Engineering an Antibody Fv Against a DUF2007 Domain

A surface of mixed charge poses a difficult problem, because a side chain that attracts one residue may repel the next, and any charge that is buried must recover the cost of shedding water. The site considered here, on a DUF2007 domain-containing protein from Planctomycetia, was such a surface. It consisted mostly of strands, with acidic, basic and nonpolar side chains close together.

Target sequence: MQAPNELVSVYSTNNAVEAEILRTALHSEGIKCEIDGENQAGLTGIISMEIRLLVRAEDSDRARKYLEQHHHEH

Starting Fv, heavy and light variable domains: VH: QVQLVQSGAEVKKPGSSVKVSCKTSGGTFTSFSINWVRQAPGQGPEWMGRVIIDSDLENYAQKFQGRITITADKSTSTAYMELSSLTSEDTAIYYCARRELRYLGSGIRYWGQGTLVTVSS VL: QSVLTQPPSASGTPGQRVTISCSGSSSNIGLGGVNWYQHLPGTAPKLLMSSNIYRPSGVPARFSGSKSGTSASLAISGLRSEDEADYYCASRDSKTFRWVFGGGTKLTVL

Here is the predicted structure of the unmutated complex.
């Protein structure tokens, strides 16, 4: 099992605005969250537009539950 | 214009701890991380971990889990790296380095001057 | 042995083109891309290339990068005596989000 403070991905999107909205929502719930956008041009800028929301492993279940409840079709 | 200024060199005994500070200034205040990278004599750089200043989210290299603590004080724009249970293998130059987040193509770009930590009996 | 593998040395003469390789794995270079640093003794490392091919402002165009699979290359064209330095590749692992560095390549300009 990962250490509690290791980072895990809890959500993926190709929409940067959505990622910022969700990160802000997680922060307001007290869940520290990083957007992993370094590799938007990752496979040389051609293929991947994946943006991931990263949280501490100890927060991952709570984060996924919150996102499932508050992330409908947009 | 981004600057990172580190605390001075230290000489430590085996089994003790060291805490190195890194004060950052300049640049546009945006989300960024302060990374800690060390380089021992004759070795390549070794990433130790980082903290994201505005979220206080840290991540450590597996090698240092259990003996490294990286923290930030937003009010003074200062990050700290503490390494415990020192051995002679920890003798190195320790760098703090700033990576701007959420920008395409960002890397660990701005580096402090380095802090020599010598561990000897 | 470093997680990312580089040749320990490389050399060239002024005006020539030199390449420095960096070999990693699917989870780091393959998925995460590569950054390159120039390191001169007594100074902090300087970022030369990020995300495989992007050159930060202020870095001469004679520095370029490429990636194929789990390997990456830094190319220096029009080699100059001031390019004599240590060169390191770095990548962030896409599964652990940790940075790893290569062992370095000492470039000698003959």

All structures and binding effects described here were computed, and none was measured. Numbering runs sequentially along each chain, and binder residues are marked heavy or light. Each variant was made from, and compared with, the baseline, meaning the best design up to that point.

1. The mutation heavy L104->F enlarged a CDR-H3 side chain that packed against target Q40. With it in place, the target was predicted to be engaged about as well as by the baseline, which was retained. The phenyl ring only grazed target A41, while light I53 gained contact with target L43 and light R92 lost its salt bridge to target E38. The extra bulk apparently found little to cover in this setting.

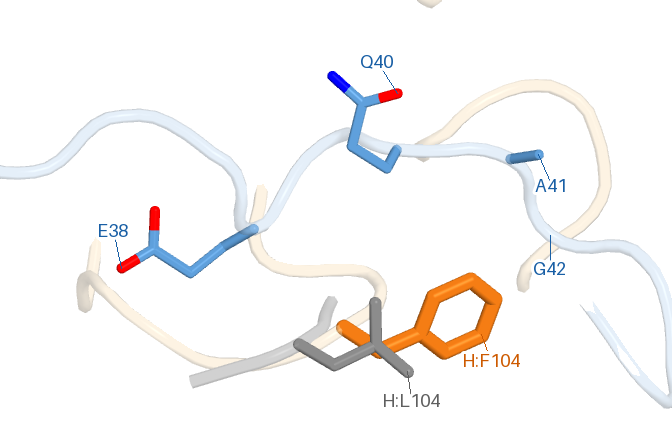
Heavy L104->F near target E38, Q40, A41 and G42, with the old side chain in gray, the new one in orange and target residues in blue. Each close-up shows one of several predicted models, with close polar atoms joined by dashes; some don't hold up in repeat predictions, and the text doesn't count them.

2. In heavy S55->H/R99->E/R102->K, the serine had lain lightly against target K32, while heavy R99 and R102 had formed salt bridges with target E38 and E20, respectively. The predicted effect on binding was strongly destabilizing, and the variant was discarded. No reliable binding mode emerged. Placing a carboxylate opposite target E38 was a plausible cause, although the mutations were not separated.

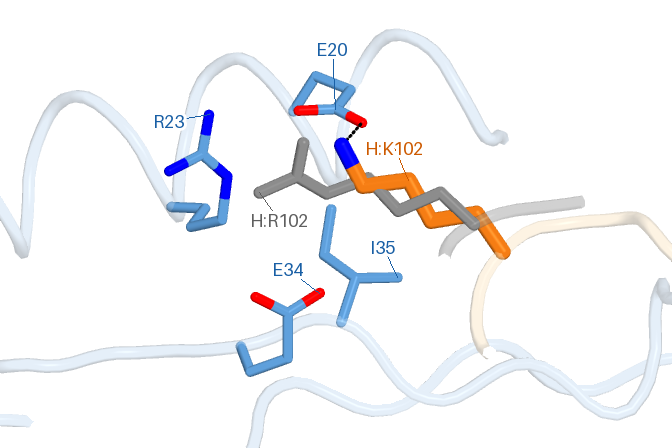
Heavy R102->K, with target E20, R23, E34 and I35.

3. Heavy I52->V/light N35->G shortened a CDR-H2 residue resting on target E34 and a CDR-L1 residue with no lasting contact. Computed affinity held roughly steady, and the baseline stood. Valine still reached target E34, but the binder shifted. Heavy R99 gained a salt bridge to target D36, while those from heavy R102 to target E20 and from light R92 to target E38 disappeared, suggesting that some ion pairs could be traded at little cost.

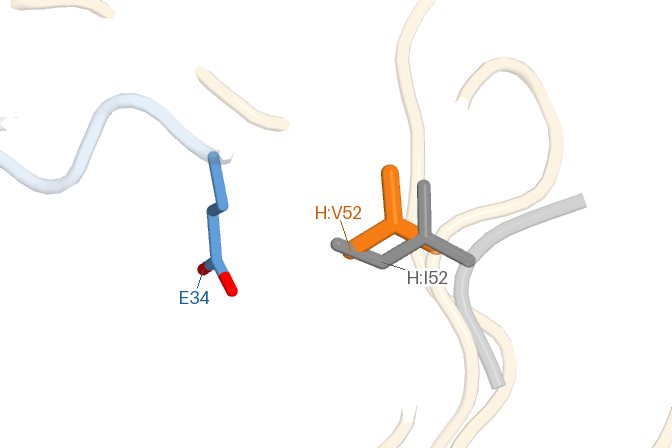
Heavy I52->V beside target E34.

4. Heavy L57->H/light G30->S altered a CDR-H2 leucine nestled among target L7, C33, E34 and R56, along with a glycine that made no steady contact. The models suggested that this variant might well bind far less tightly than the baseline, and it was dropped. Its position on the target was unresolved. A flat, polar imidazole probably substituted poorly for leucine against this patch, though the light-chain mutation could have contributed.

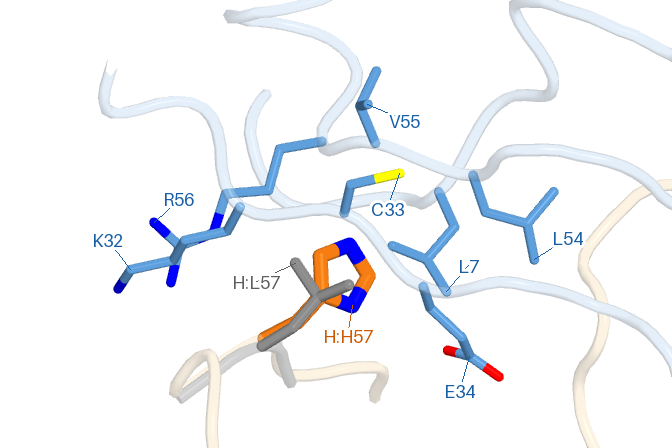
Heavy L57->H, laid onto the baseline pose, among target L7, K32, C33, E34, L54, V55 and R56.

5. Heavy R50->E/N59->I/light R92->N replaced residues that, in turn, paired with target E34, packed on target L7, and bridged target E34, D36 and E38. In silico, affinity fell sharply, so the baseline was kept. No credible complex was obtained. Removing arginines and adding a glutamate opposite an acidic strand probably exchanged attraction for repulsion.

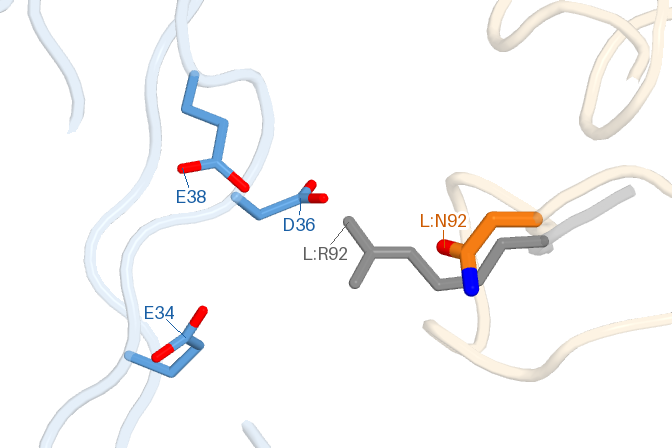
Light R92->N facing target E34, D36 and E38.

6. Heavy L57->Q/light L31->V changed the leucine on the target L7 patch and a CDR-L1 leucine that brushed target N39. Against the baseline, predicted binding was much weaker, and neither mutation was kept. The model settled on no dependable pose. Burying an amide without hydrogen-bonding partners is costly, which may explain the result.

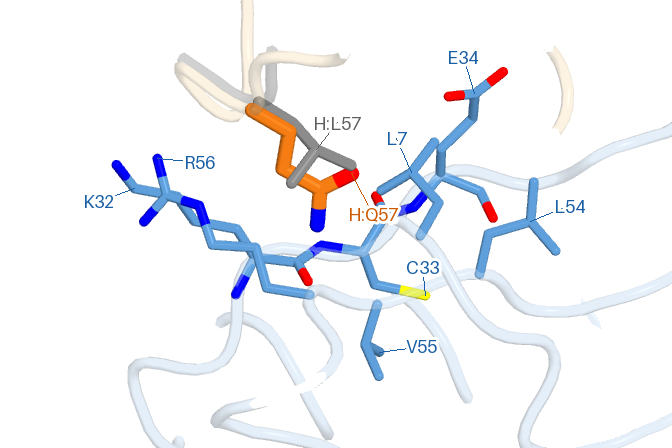
Heavy L57->Q, laid onto the baseline pose, with target L7, K32, C33, E34, L54, V55 and R56.

7. Heavy L104->T put a small polar residue in place of the leucine against target Q40. The modelled binder engaged the target about as well as the baseline did and did not replace it. Threonine packed on target A41 instead. Since leucine, phenylalanine and threonine performed alike, this position seemed to contribute little in the starting design.

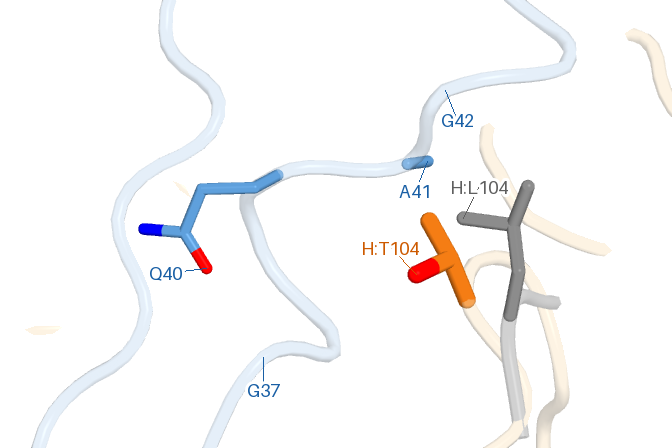
Heavy L104->T near target G37, Q40, A41 and G42.

8. Heavy S55->A/L57->Q removed a hydroxyl from the residue skimming target K32 and again replaced the leucine on the target L7 patch. The computed verdict was severely destabilizing for binding, and the baseline remained. The variant could not be placed with confidence. Glutamine had now given this result with different accompanying mutations, which made it the likely common cause.

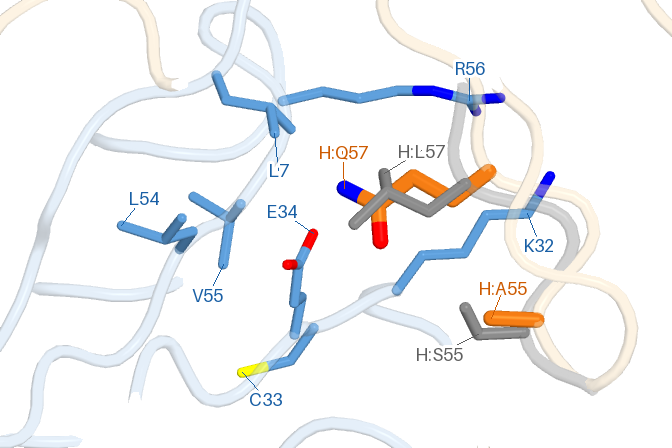
Heavy S55->A/L57->Q, laid onto the baseline pose, with target L7, K32, C33, E34, L54, V55 and R56.

9. Light G32->R added a long cationic side chain at a CDR-L1 position with no steady target contact. Predicted affinity rose, and the variant became the baseline. The arginine formed a salt bridge with target D36, despite lying near the like charge of target R52. Heavy R102 now packed on target I35 and light F97 on target D36, while heavy R50 and R99 lost their bridges to target E34 and E38. The new ion pair and packing apparently outweighed those losses.

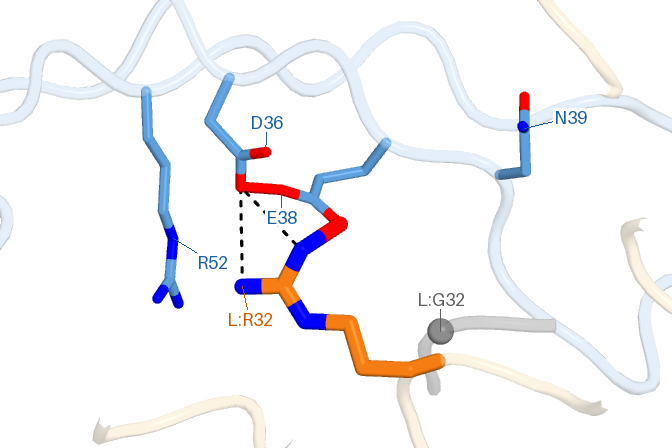
Light G32->R, with target D36, E38, N39 and R52.

10. Heavy L57->V/G105->S/light S51->D changed the leucine on target L7, K32, C33, E34 and R56, a glycine just touching target N39, and a serine hydrogen-bonded to that asparagine. The variant was expected to bind far less tightly than the baseline and was set aside. No trustworthy pose was found. Valine may have been too short for the patch, or aspartate unwelcome near the acidic strand.

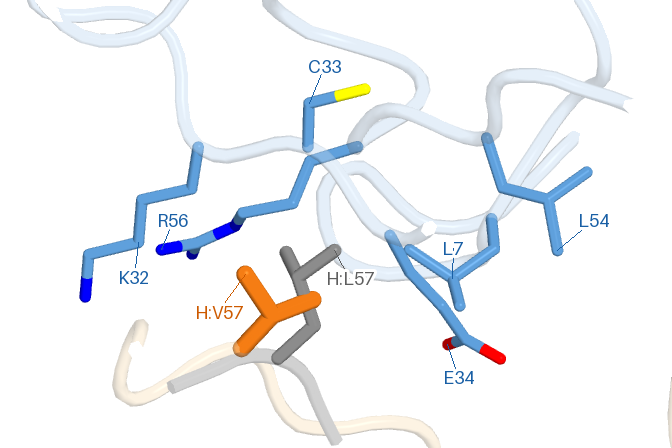
Heavy L57->V among target L7, K32, C33, E34, L54 and R56.

11. Heavy L57->M/Y103->K/light R32->Y replaced the same leucine, a tyrosine without steady contacts, and the arginine paired with target D36. In silico, these mutations lowered affinity, leaving the baseline unchanged. In a shifted pose, methionine reached target V55 but left E34 and R56, and heavy D56 lost its salt bridge to target K32. The lysine found no partner. The new tyrosine hydrogen-bonded to target D36 and R52, perhaps an inadequate substitute for an ion pair.

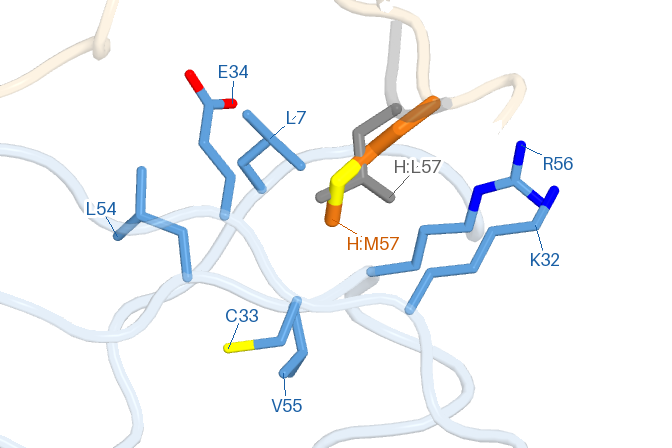
Heavy L57->M, with target L7, K32, C33, E34, L54, V55 and R56.

12. Heavy L104->F/light G33->S enlarged a leucine that by now only brushed target E38 and N39, and a CDR-L1 glycine with no steady contact. Compared with the baseline, predicted binding was stronger, and both mutations were carried forward. The ring lay against target I35, G37, E38, M49 and I51, a largely nonpolar surface, while the serine hydrogen-bonded to target E38 through both backbone and side chain. Phenylalanine had been neutral in variant 1, so the gain may have come from the serine, from the ring's new setting, or from both.

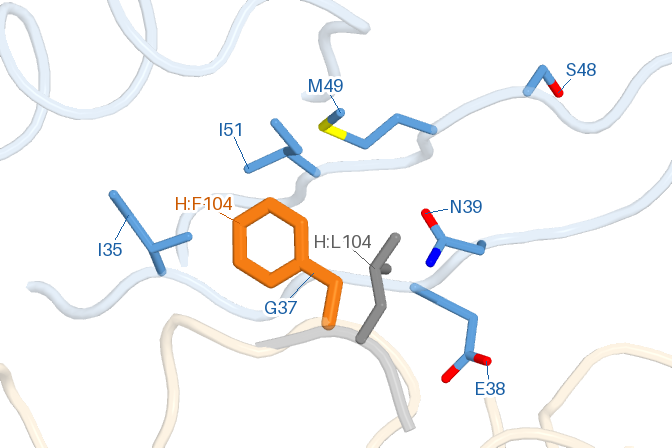
Heavy L104->F, with target I35, G37, E38, N39, S48, M49 and I51.

13. Heavy L57->M/light R32->G changed the leucine on the target L7 patch and removed the arginine that now bridged target D36 and E38. With these in place, predicted engagement was far poorer than for the baseline, which was retained. The pose moved, methionine lost target C33, E34 and R56, and heavy F104 slipped off target I35 and G37. Glycine could not replace the salt bridges, so both ends of the interface were probably weakened together.

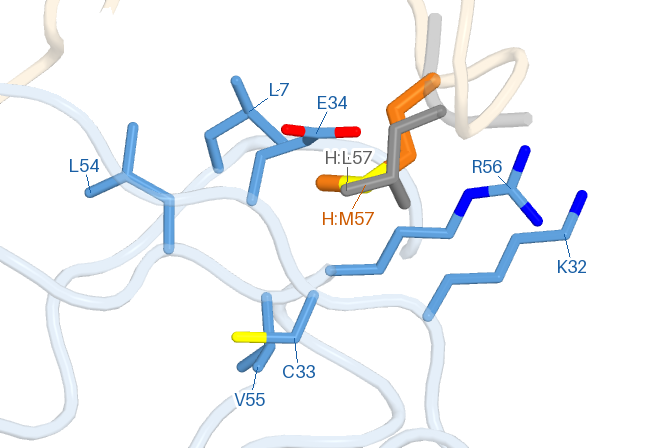
Heavy L57->M among target L7, K32, C33, E34, L54, V55 and R56.

14. In heavy E58->G/light S33->I/S94->R, the original residues had formed, respectively, a salt bridge to target R56, hydrogen bonds to target E38, and a backbone hydrogen bond to target R52. The combination was computed to destabilize binding and was not adopted. Isoleucine kept the backbone bond and packed on target E38 and Q40, but neither glycine nor arginine preserved the earlier interaction. As the binder shifted, light R32 also lost target D36. The added packing apparently did not repay these polar losses.

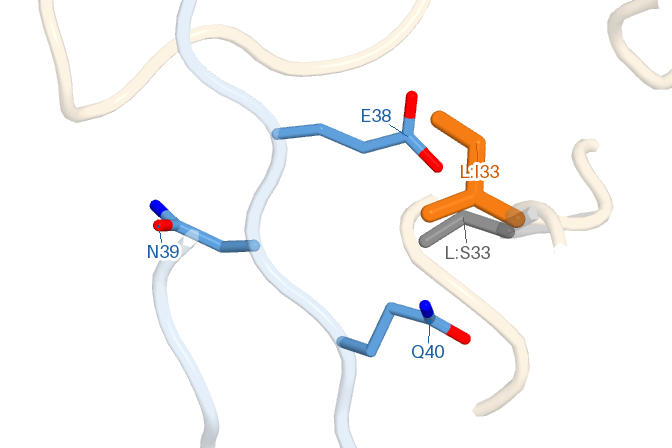
Light S33->I near target E38, N39 and Q40, with the old binder laid onto the new pose.

15. Heavy R50->F/L57->V/L101->Y altered an arginine grazing target L7, the leucine packed on that same residue, and a CDR-H3 leucine against target E34. Modelled affinity fell steeply, and the baseline stood. The new phenylalanine and tyrosine packed on target E34 and I35, but valine no longer reached target E34 or R56. Heavy F104 lost target I35 and G37, suggesting that the bulky rings, the shorter valine or both had unseated the binder.

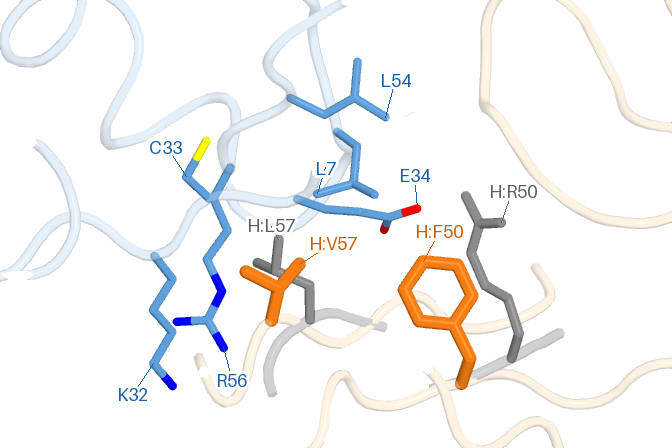
Heavy R50->F/L57->V, with target L7, K32, C33, E34, L54 and R56.

16. Heavy G105->V/light R32->Y replaced a glycine lying lightly against target G37 and E38, and the arginine bridging target D36 and E38. By prediction, this variant might well bind less tightly than the baseline, so it was discarded. Valine made no steady contact, and tyrosine only hydrogen-bonded to target R52. Relieving the like-charge contact there seemed not to compensate for losing the acidic partners.

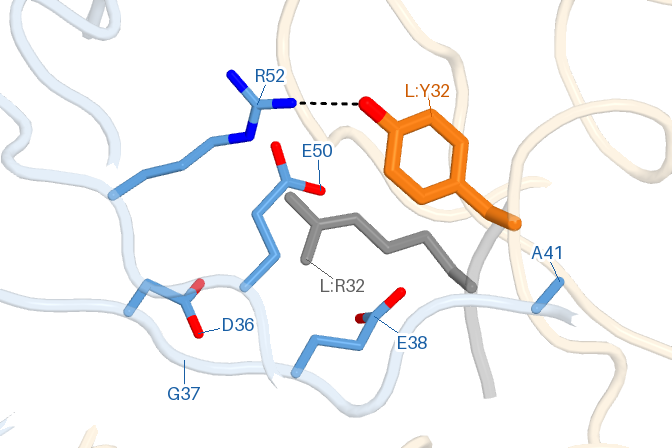
Light R32->Y, with target D36, G37, E38, A41, E50 and R52.

17. Light R32->S changed only the arginine paired with target D36 and E38. In silico, it lowered affinity, and the arginine was retained. Serine scarcely reached target E38 and Q40, and light F97 lost its packing on target D36. Heavy R99 took up a salt bridge to target D36, evidently without making good the loss. Together with variant 9, this isolated the contribution of light R32, which probably depended on both charge and reach.

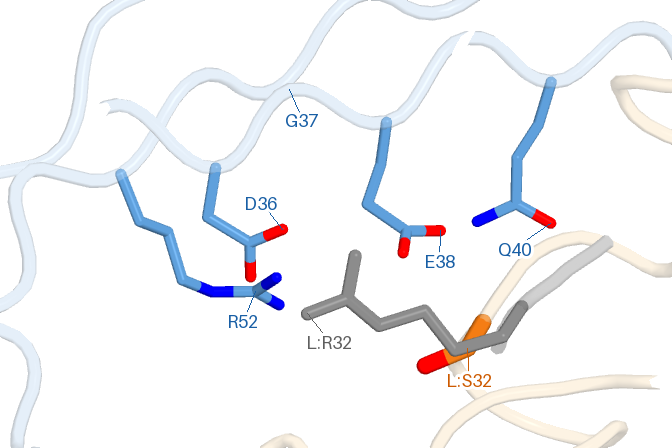
Light R32->S, with target D36, G37, E38, Q40 and R52.

18. Heavy S31->K/L101->V/light L31->S changed a CDR-H1 serine hydrogen-bonded to target E34, a leucine packed on that glutamate, and a leucine skimming target E38 and Q40. Against the baseline, computed binding was stronger, and all three mutations were kept. None of the new side chains made more than a glancing contact. Heavy D54 gained a salt bridge to target R23 and light R92 lost one to target E38, but the contacts did not clearly explain the improvement.

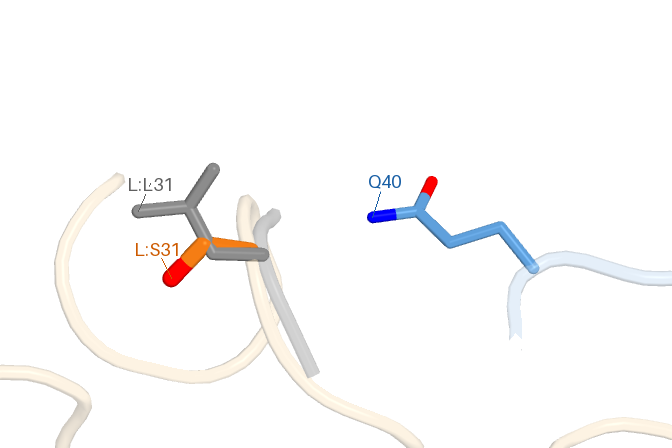
Light L31->S near target Q40.

Variant 18 was the best design overall, carrying heavy S31->K/L101->V/L104->F and light L31->S/G32->R/G33->S. It was predicted to bind far better than the starting Fv, with moderate confidence in the modelled interface.

Final sequence: VH: QVQLVQSGAEVKKPGSSVKVSCKTSGGTFTKFSINWVRQAPGQGPEWMGRVIIDSDLENYAQKFQGRITITADKSTSTAYMELSSLTSEDTAIYYCARREVRYFGSGIRYWGQGTLVTVSS VL: QSVLTQPPSASGTPGQRVTISCSGSSSNIGSRSVNWYQHLPGTAPKLLMSSNIYRPSGVPARFSGSKSGTSASLAISGLRSEDEADYYCASRDSKTFRWVFGGGTKLTVL

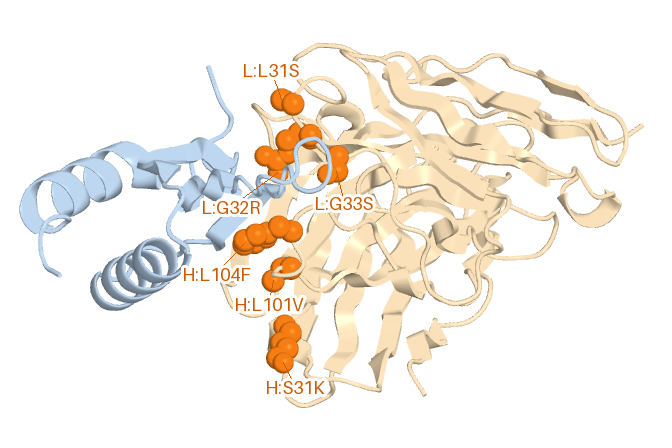
The final complex, with the target in pale blue, the binder in pale orange and side chains that differ from the start as orange spheres.

The predictions favored a binder that met the target's acidic strand with long cationic side chains. Light R32, against target D36 and E38, was the best-supported example, accompanied by light R92 at target D36 and heavy R102 at target E20 and E34. A small hydrogen-bonding residue at light 33 appeared to suit target E38. Around this strand, heavy D54, D56 and E58 answered target R23, K32 and R56, and light R98 paired with target E6, although these pairs were not tested individually.

The favored nonpolar contacts were leucine at heavy 57, on the patch around target L7 and C33, and aromatic rings at heavy 104, over target I35 and I51, and light 97, over target L7, V8 and L54. Every replacement of heavy L57 accompanied weaker predicted binding, though none was made alone. The predictions therefore argued against polar, shorter or more flexible residues at heavy 57, uncharged residues at light 32 and, more tentatively, new carboxylates facing target E34, D36 and E38.